Interviewer: What is the target?

Designer: It is SarZ, a helix-turn-helix transcriptional regulator from Clostridia. The sequence here may cover just one domain.

Interviewer: And the site?

Designer: It is a largely helical surface, formed by one stretch near the start of the chain and another near the end, with hydrophobic side chains set among charged and polar ones.

Interviewer: Here is the target sequence: MNYQKMAEELLAIRAEQLKVPANQQMSKLIKGELFVLNYLSTHNRVAYPKELSREMVVSTARIAVILNHMEEKKWITRTGDVDDNRQTIVTLTDKGCEEIEKKRTEVIVSVAKMLEQIGADDAQEFLRIQKKIVSSCFKQG

And this is the starting design, an 82-residue minibinder: PRRPGRLSPEMRALLRQNAPIFFKMFKMLSGGNDDDDDDLSEFAQSLLSEYERAIDEGDEEEALELSNMLSELVILKVIRNS

Co-folded model of the target and the binder:
């Protein structure tokens, strides 16, 4: 039984379903630093703080606190925008990229452990049902 | 022709088969064995109740939306616990 492959497939299904409005609201449950790491990694490793404040639905003061902690950890850098001196550009460092990849691996392992604990029969059945649900949803006219 | 959003018998059976699996997942993710009927959080229990209700009523759109919400909640709980 390859629970890591099953976890990867389940997470891929979830990624396809994140476009549903209810799932977008639940993304607010992700911790702030992890959200920023994931956002930067999927958006060419750069973002403006106002963009992050808007996407996370938090104040600019809250974003500044999060970014300060991440910069202390060397996960990001902040540089002046050559086109607008009043804005900074937040850039994901190689260390920040390594951190989000480590976290993604940890999530896959944790999902695989959960699937193993419910047992092979239930894990296979759950994944089978999820695949059928997704297939049925995208075929409805 | 069928009304929009009505569950086929096959899909209804599939969604019902998932309900006990969701219960098992949330029980394990709560980290305790104090399931004096309540080892799931009230939010997860409320979603599961509405999920079973939507299945029984044949409301395809609501049942599928709740299935997605429950599945995402499992993943979010795993992320927050890890």
């Amino acid at each position: 039984m390859n629970y890591q492959k099953m976890a990867e497939e389940l997470l891929a299904i979830r990624a396809e379903q994140l476009k549903v409005p209810a799932n977008q609201q639940m993304s607010k449950l992700i911790k702030g630093e992890l959200f920023v790491l994931n956002y930067l990694s999927t958006h060419n490793r750069v973002a403006y703080p106002k963009e992050l404040s808007r996407e996370m639905v938090v104040s600019t003061a809250r974003i500044a606190v999060i970014l300060n902690h991440m910069e202390e950890k060397k996960w990001i850098t902040r540089t002046g925008d050559v086109d607008d001196n009043r804005q900074t550009i937040v850039t994901l460092t190689d260390k920040g990229c390594e951190e989000i990849e480590k976290k993604r691996t940890e999530v896959i392992v944790s999902v695989a452990k959960m699937l193993e604990q419910i047992g092979a029969d239930d894990a296979q059945e759950f994944l089978r049902i999820q695949k059928k649900i997704v297939s049925s949803c995208f075929k409805q006219g | 022709p069928r009304r929009p959003g009505r569950l086929s018998p096959e899909m209804r059976a599939l969604l019902r088969q998932n309900a006990p699996i969701f219960f098992k997942m949330f029980k394990m993710l709560s980290g305790g064995n104090d399931d004096d009927d309540d080892d799931l959080s009230e939010f997860a229990q409320s979603l599961l109740s509405e999920y079973e209700r939507a299945i029984d009523e044949g409301d395809e759109e609501e049942a599928l939306e709740l299935s997605n919400m429950l599945s995402e909640l499992v993943i979010l709980k795993v992320i927050r616990n890890s």

How does it sit on the target?

Designer: The binder's helix 1 lies along target residues M114 to I133, while its helix 3 reaches target L11 to I30 and the patch around V107 and V111. All structures and outcomes here are computed predictions, not measurements.

Interviewer: Each mutant is built on the current lead and compared with it, beginning with the starting design. What happens with K24S, E60Q and L64I?

Designer: That mutant is predicted to bind far worse, and it cannot be placed reliably on the target. Binder K24 makes a salt bridge to target D122 and a hydrogen bond to the backbone of I118. Serine is short and uncharged, so it is the likeliest cause. Binder E60 has no stable contact and L64 rests against target C137, but neither can be cleared.

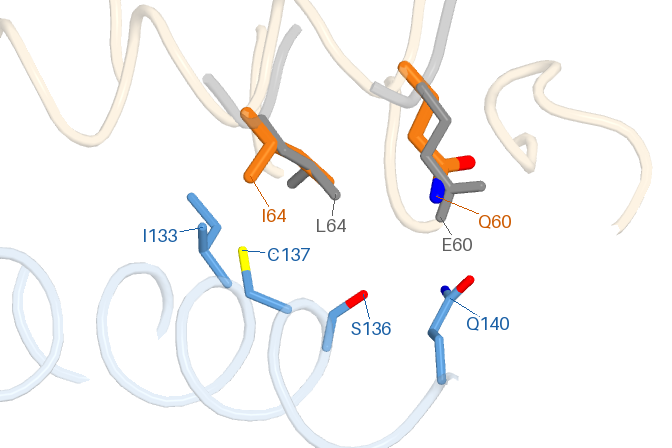
L64I and E60Q near target I133, S136, C137 and Q140, with old side chains gray, new ones orange and target residues blue. The close-ups each come from a single predicted structure, whose polar contacts are dashed; the description keeps to bonds found in a majority of the models.

Interviewer: What about N68D with V78K, both in helix 3?

Designer: The pair scores far below the lead, with no dependable binding mode. Binder N68 hydrogen bonds to target R14 and Q17, and V78 nestles against target S110 and V111. Lysine would put a charge into that fairly nonpolar spot, though the aspartate may contribute too.

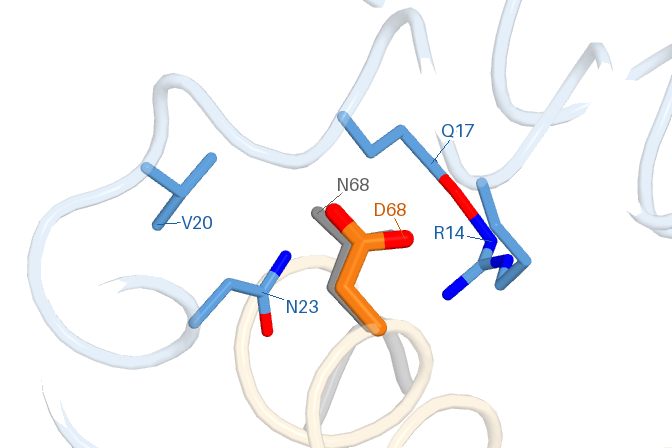
N68D, laid onto the earlier design's pose, with target R14, Q17, V20 and N23.

Interviewer: And L15V, N18G and I79F?

Designer: This is expected to be a much weaker binder, and its placement is uncertain. Binder L15 contacts target I133, N18 meets F126 and I129, and I79 meets V107. Valine shortens one contact, glycine can loosen a helix, and phenylalanine may crowd its neighbors. Any of these could be responsible.

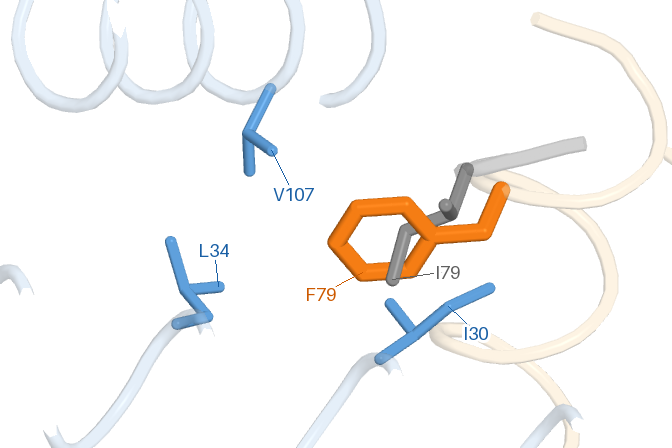
I79F beside target I30, L34 and V107.

Interviewer: How does M28V fare, in helix 1?

Designer: It is predicted to bind better and becomes the current lead. Valine keeps methionine's contacts with target M114, Q117 and I118, while binder E72 gains one with target L18. A compact side chain may fill this spot with less flexibility to lose, but the contacts alone don't explain the gain.

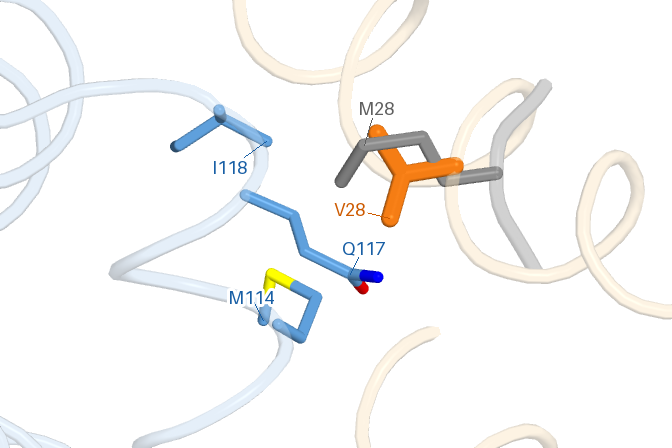
M28V with target M114, Q117 and I118.

Interviewer: What does E10V do?

Designer: It scores about level with the lead and is not kept. Binder E10 forms a salt bridge with target K132 in the starting design, but in the current lead neither it nor valine holds a lasting contact. That bridge seems dispensable. Binder E72 also loses its packing against target R14 and L18, at no evident cost.

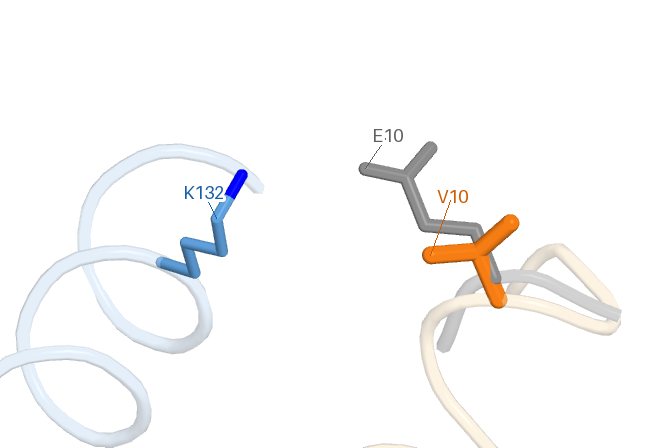
E10V near target K132.

Interviewer: Suppose K24T is combined with V78S?

Designer: By the score, that is far inferior, and no trustworthy complex emerges. Threonine cannot reproduce binder K24's salt bridge to target D122, and serine offers target S110 and V111 less nonpolar surface than valine does. Both losses are plausible causes.

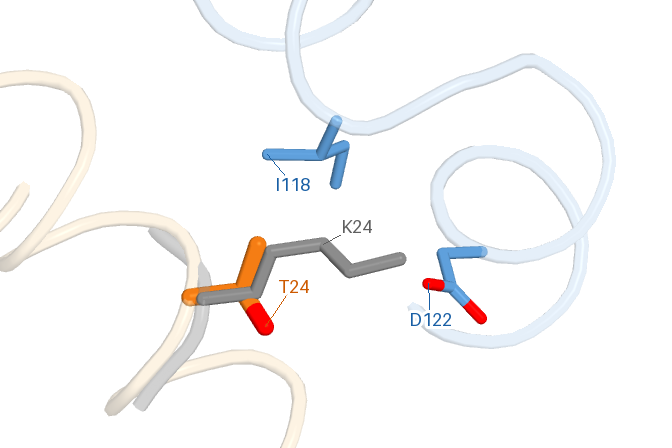
K24T, laid onto the earlier design's pose, with target I118 and D122.

Interviewer: How about L14Y, E72Q and V74G?

Designer: Predicted binding is far worse, with no clear docking position. Binder L14 lies against target I129 and K132, where tyrosine may be too bulky. Glutamine removes the charge behind binder E72's salt bridge to target R14. Binder V74 only grazes target M114, but glycine could destabilize helix 3. The effects can't be separated.

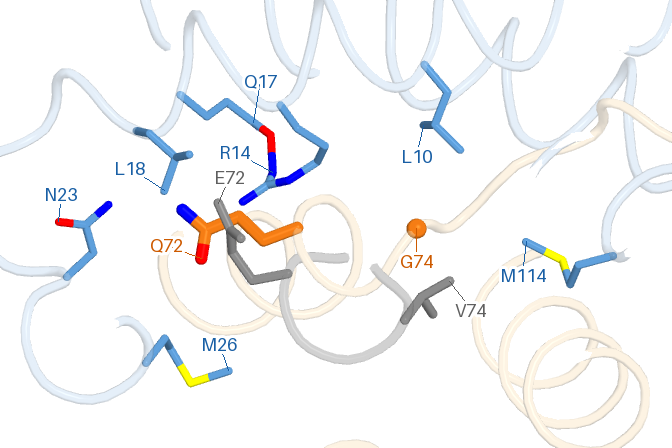
E72Q and V74G, laid onto the earlier design's pose, near target R14, L18, M26 and M114.

Interviewer: What of I21E, M25D and V28M, all in helix 1?

Designer: They score far below the lead and leave the binder without a reliable placement. Binder I21 touches target D122, E125 and F126, so glutamate would face two like charges. Binder M25 sits among target M114, I118 and F126, where aspartate would be costly to bury. V28M only restores the starting residue, so I suspect mainly the acids.

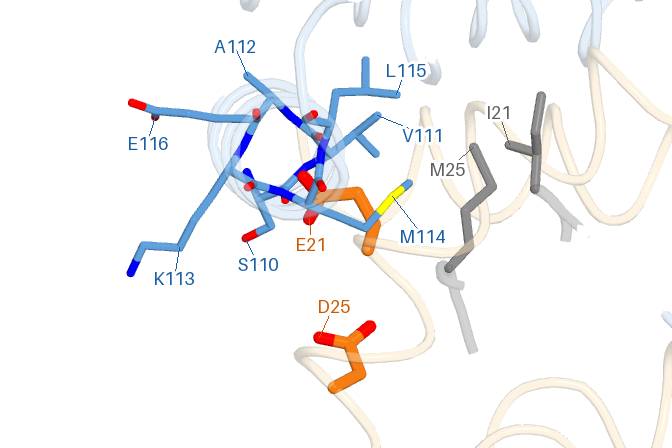
I21E and M25D, laid onto the earlier design's pose, with target residues S110 to E116.

Interviewer: And N18A together with S82L at the binder's tail?

Designer: That mutant is expected to be a stronger binder, and both substitutions pass into the current lead. Binder A18 keeps the contact with target I129 but gives up F126. Binder L82 trades serine's hydrogen bond to target K103 for packing against E106. Binder N68 and E72 each lose a contact with target R14. Alanine favors a helix and suits nonpolar surroundings, which may help, but neither substitution is tested alone.

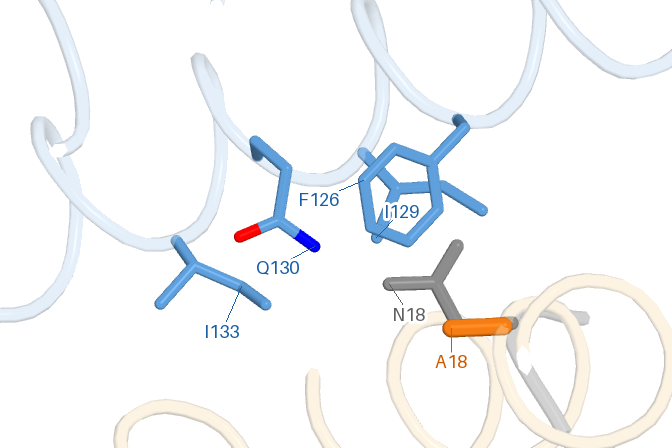
N18A with target F126, I129, Q130 and I133.

Interviewer: What comes of L64V and S71L?

Designer: Predicted binding is essentially unchanged, so the lead stays. Binder V64 adds target I133 to its contact with C137, and L71 reaches target L10 and F126 as well as R14. More hydrophobic contact does not automatically bring a gain.

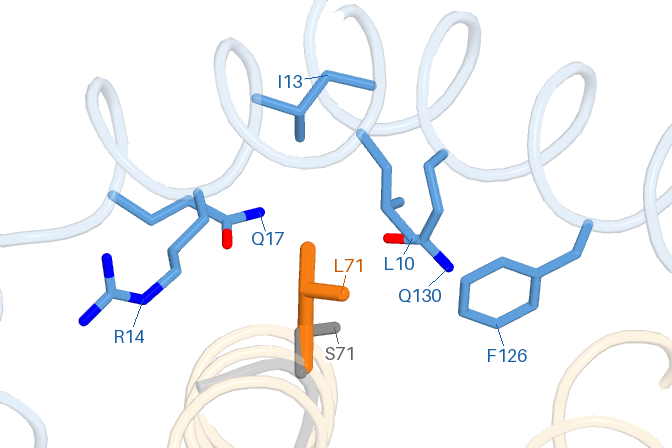
S71L among target L10, R14, F126 and Q130.

Interviewer: What about I21A with L82Y?

Designer: It is far inferior by the score, and the complex is poorly defined. Alanine would remove much of binder I21's packing against target D122, E125 and F126, perhaps leaving a gap. Tyrosine also changes the tail beside target E106, so position 21 can't take all the blame.

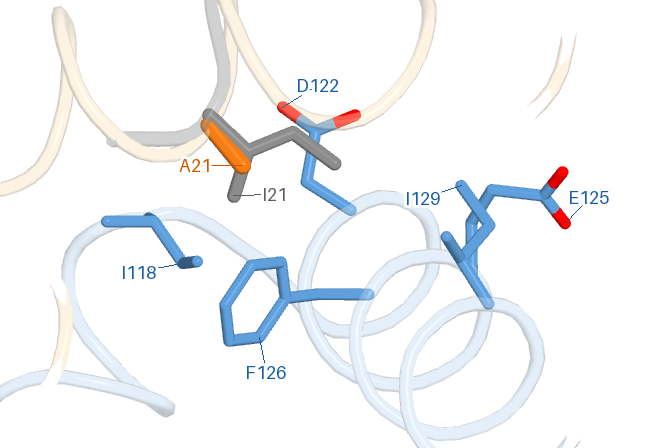
I21A with target D122, E125, F126 and I129.

Interviewer: How do L14M, N68A and E72N turn out?

Designer: This mutant scores above the current lead and replaces it. Binder M14 keeps leucine's contacts with target I129 and K132. Where N68 had only brushed target R14 and Q17, A68 sits against Q17 and hydrogen bonds through its backbone to N23. Binder N72 exchanges the salt bridge and the contacts with target L18 and M26 for hydrogen bonds to R14 and N23.

Elsewhere, binder M69 gains target A22, while V28 loses target I118 and S71 its packing on R14. The shorter side chains may let helix 3 settle closer to target N23, though the credit belongs to the set.

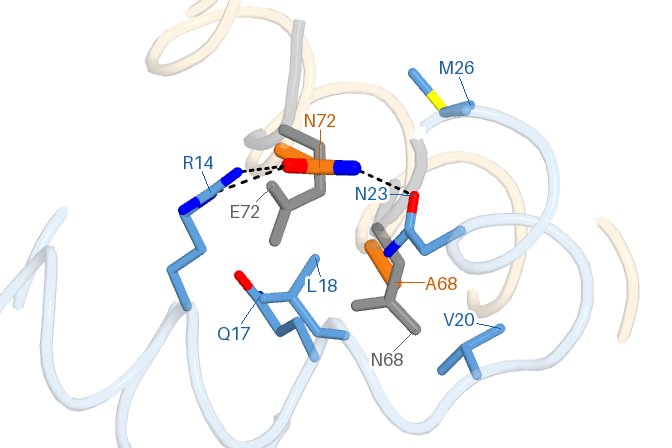
E72N and N68A with target R14, Q17, L18, N23 and M26.

Interviewer: And K24E by itself?

Designer: It is predicted to bind far worse, with no credible pose. Binder K24 rests on target I118 and pairs with D122, whereas glutamate would probably repel that aspartate. This result belongs to one position, and it fits the serine and threonine mutants, which also lack the positive charge.

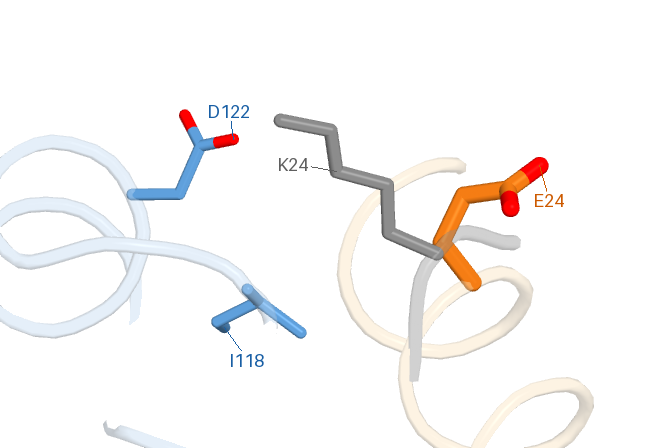
K24E, laid onto the earlier design's pose, with target I118 and D122.

Interviewer: What happens with S67D and V78I?

Designer: The mutant is expected to be a weaker binder. Binder D67 turns a glancing contact into a hydrogen bond with target Q130, and I78 keeps target V111 while trading V107 for S110. However, binder A68 loses target Q17 and N23, and E65 loses A22. A small shift of helix 3 may cost more than the new bond provides.

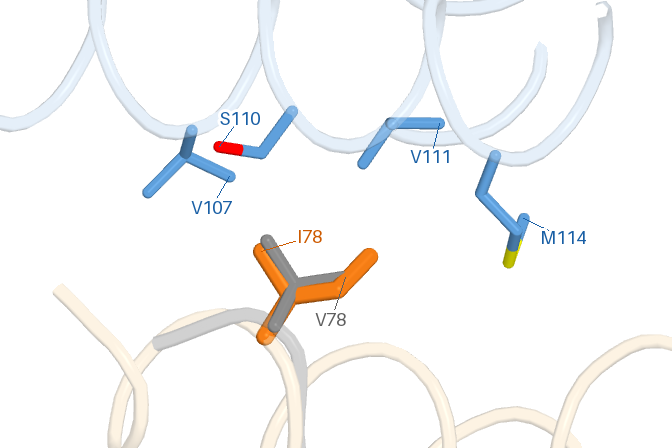
V78I with target V107, S110, V111 and M114.

Interviewer: What does L64V do alone?

Designer: It scores about the same, and the lead is unchanged. Binder L64 just skims target I133, whereas valine contacts I133, C137 and F138. As when it came with S71L, the extra contacts bring no clear benefit.

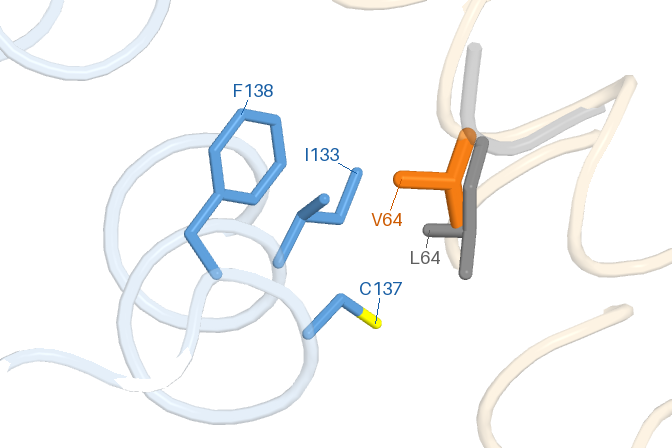
L64V beside target I133, C137 and F138.

Interviewer: How about F22Y, L40F and A68T?

Designer: That combination is inferior by the score. Binder Y22 stays against target F126 and adds a hydrogen bond to Q130, while F40 loses leucine's faint touch on target L29. Binder T68 only brushes target R14 and Q17, without the backbone bond to N23, and M69 loses target A22. Threonine's branch may hold the helix away, although it is one of three changes.

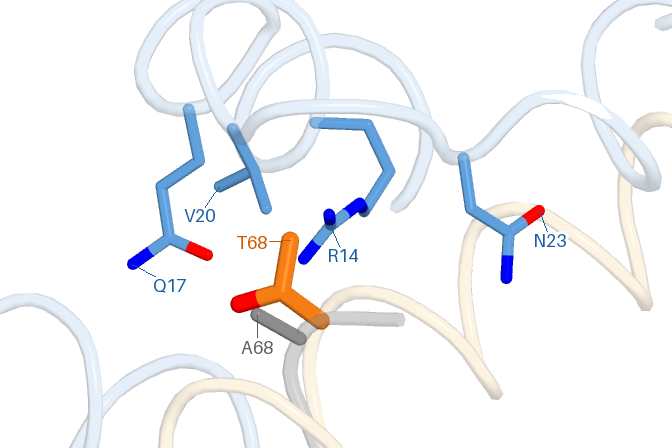
A68T with target R14, Q17, V20 and N23.

Interviewer: And D37N, E60K and L76I?

Designer: They score on a par with the lead and are not carried forward. Binder position 37 makes no lasting contact either way, and K60 only grazes target Q140. Binder I76 preserves leucine's contacts with target M26, L29 and I30, so that patch appears to accept either shape. Binder K24 regains its hydrogen bond to the backbone of target I118.

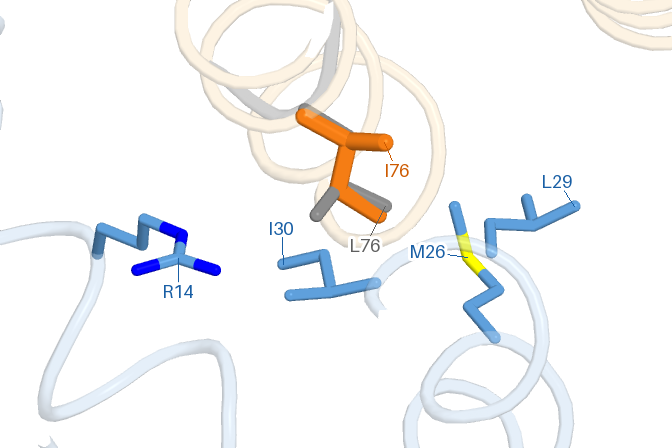
L76I with target R14, M26, L29 and I30.

Interviewer: What about V28W with A68Y?

Designer: The pair is predicted to bind worse. Binder W28 adds target K113 to its contacts with M114 and Q117. Binder Y68 reaches target F138 and hydrogen bonds to the backbone of Q17, but the bond to N23 disappears. Binder N72 also loses its bond to target N23, and E65 and M69 lose A22. Despite new contacts elsewhere, the large rings may wedge this region apart.

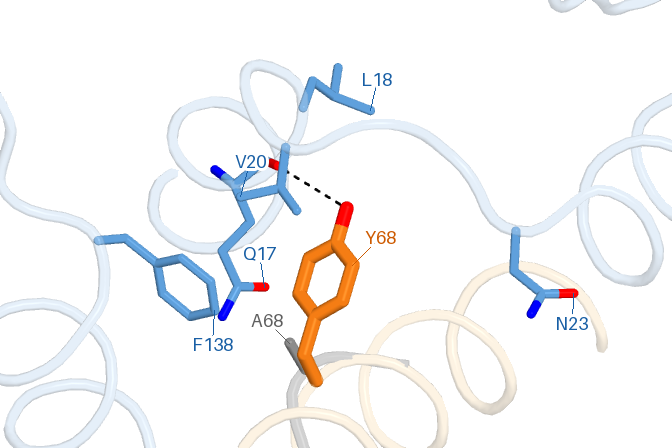
A68Y with target Q17, L18, N23 and F138.

Interviewer: Which design comes out best overall?

Designer: The one carrying L14M, N18A, M28V, N68A, E72N and S82L. It is predicted to bind far better than the starting design, and its modelled interface is a confident one.

Its sequence is: PRRPGRLSPEMRAMLRQAAPIFFKMFKVLSGGNDDDDDDLSEFAQSLLSEYERAIDEGDEEEALELSAMLSNLVILKVIRNL

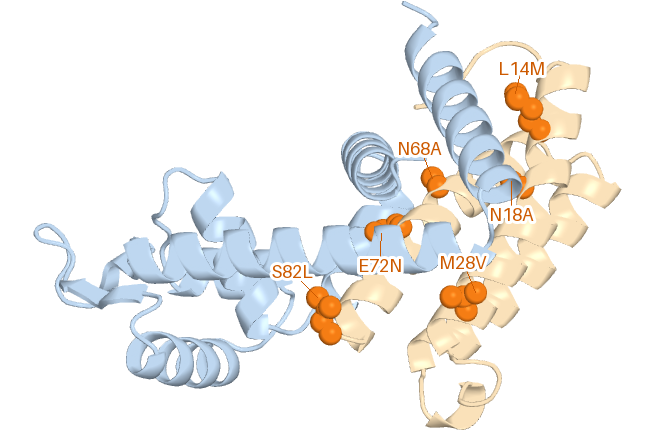
The whole final complex, with the target pale blue, the binder pale orange and side chains that differ from the start as orange spheres.

Interviewer: So what does this target want from a binder?

Designer: On helix 1, the predictions favor lysine at binder position 24, facing target D122, which is the clearest single requirement. Around it they favor hydrophobic residues at binder 21, 22 and 25 against target F126, I118 and M114, with a compact valine at 28. Binder M14, L15 and A18 extend that nonpolar face over target I129 and I133.

On helix 3, they favor a small residue at binder 68 and asparagine at 72, close to target N23 and R14. Binder M69, L73, I75 and L76 cover the patch around target L11, M26 and I30, while V78 meets target V107 and V111 and the tail's L82 meets E106. Most of these preferences come from grouped substitutions or retained contacts, so they are less certain.

The predictions argue against losing the positive charge at binder 24 and, more tentatively, against acids at 21 and 25, polar residues at 78 and bulk at 68. Extra contacts alone are not favored, especially when they come at the expense of those with target A22 and N23.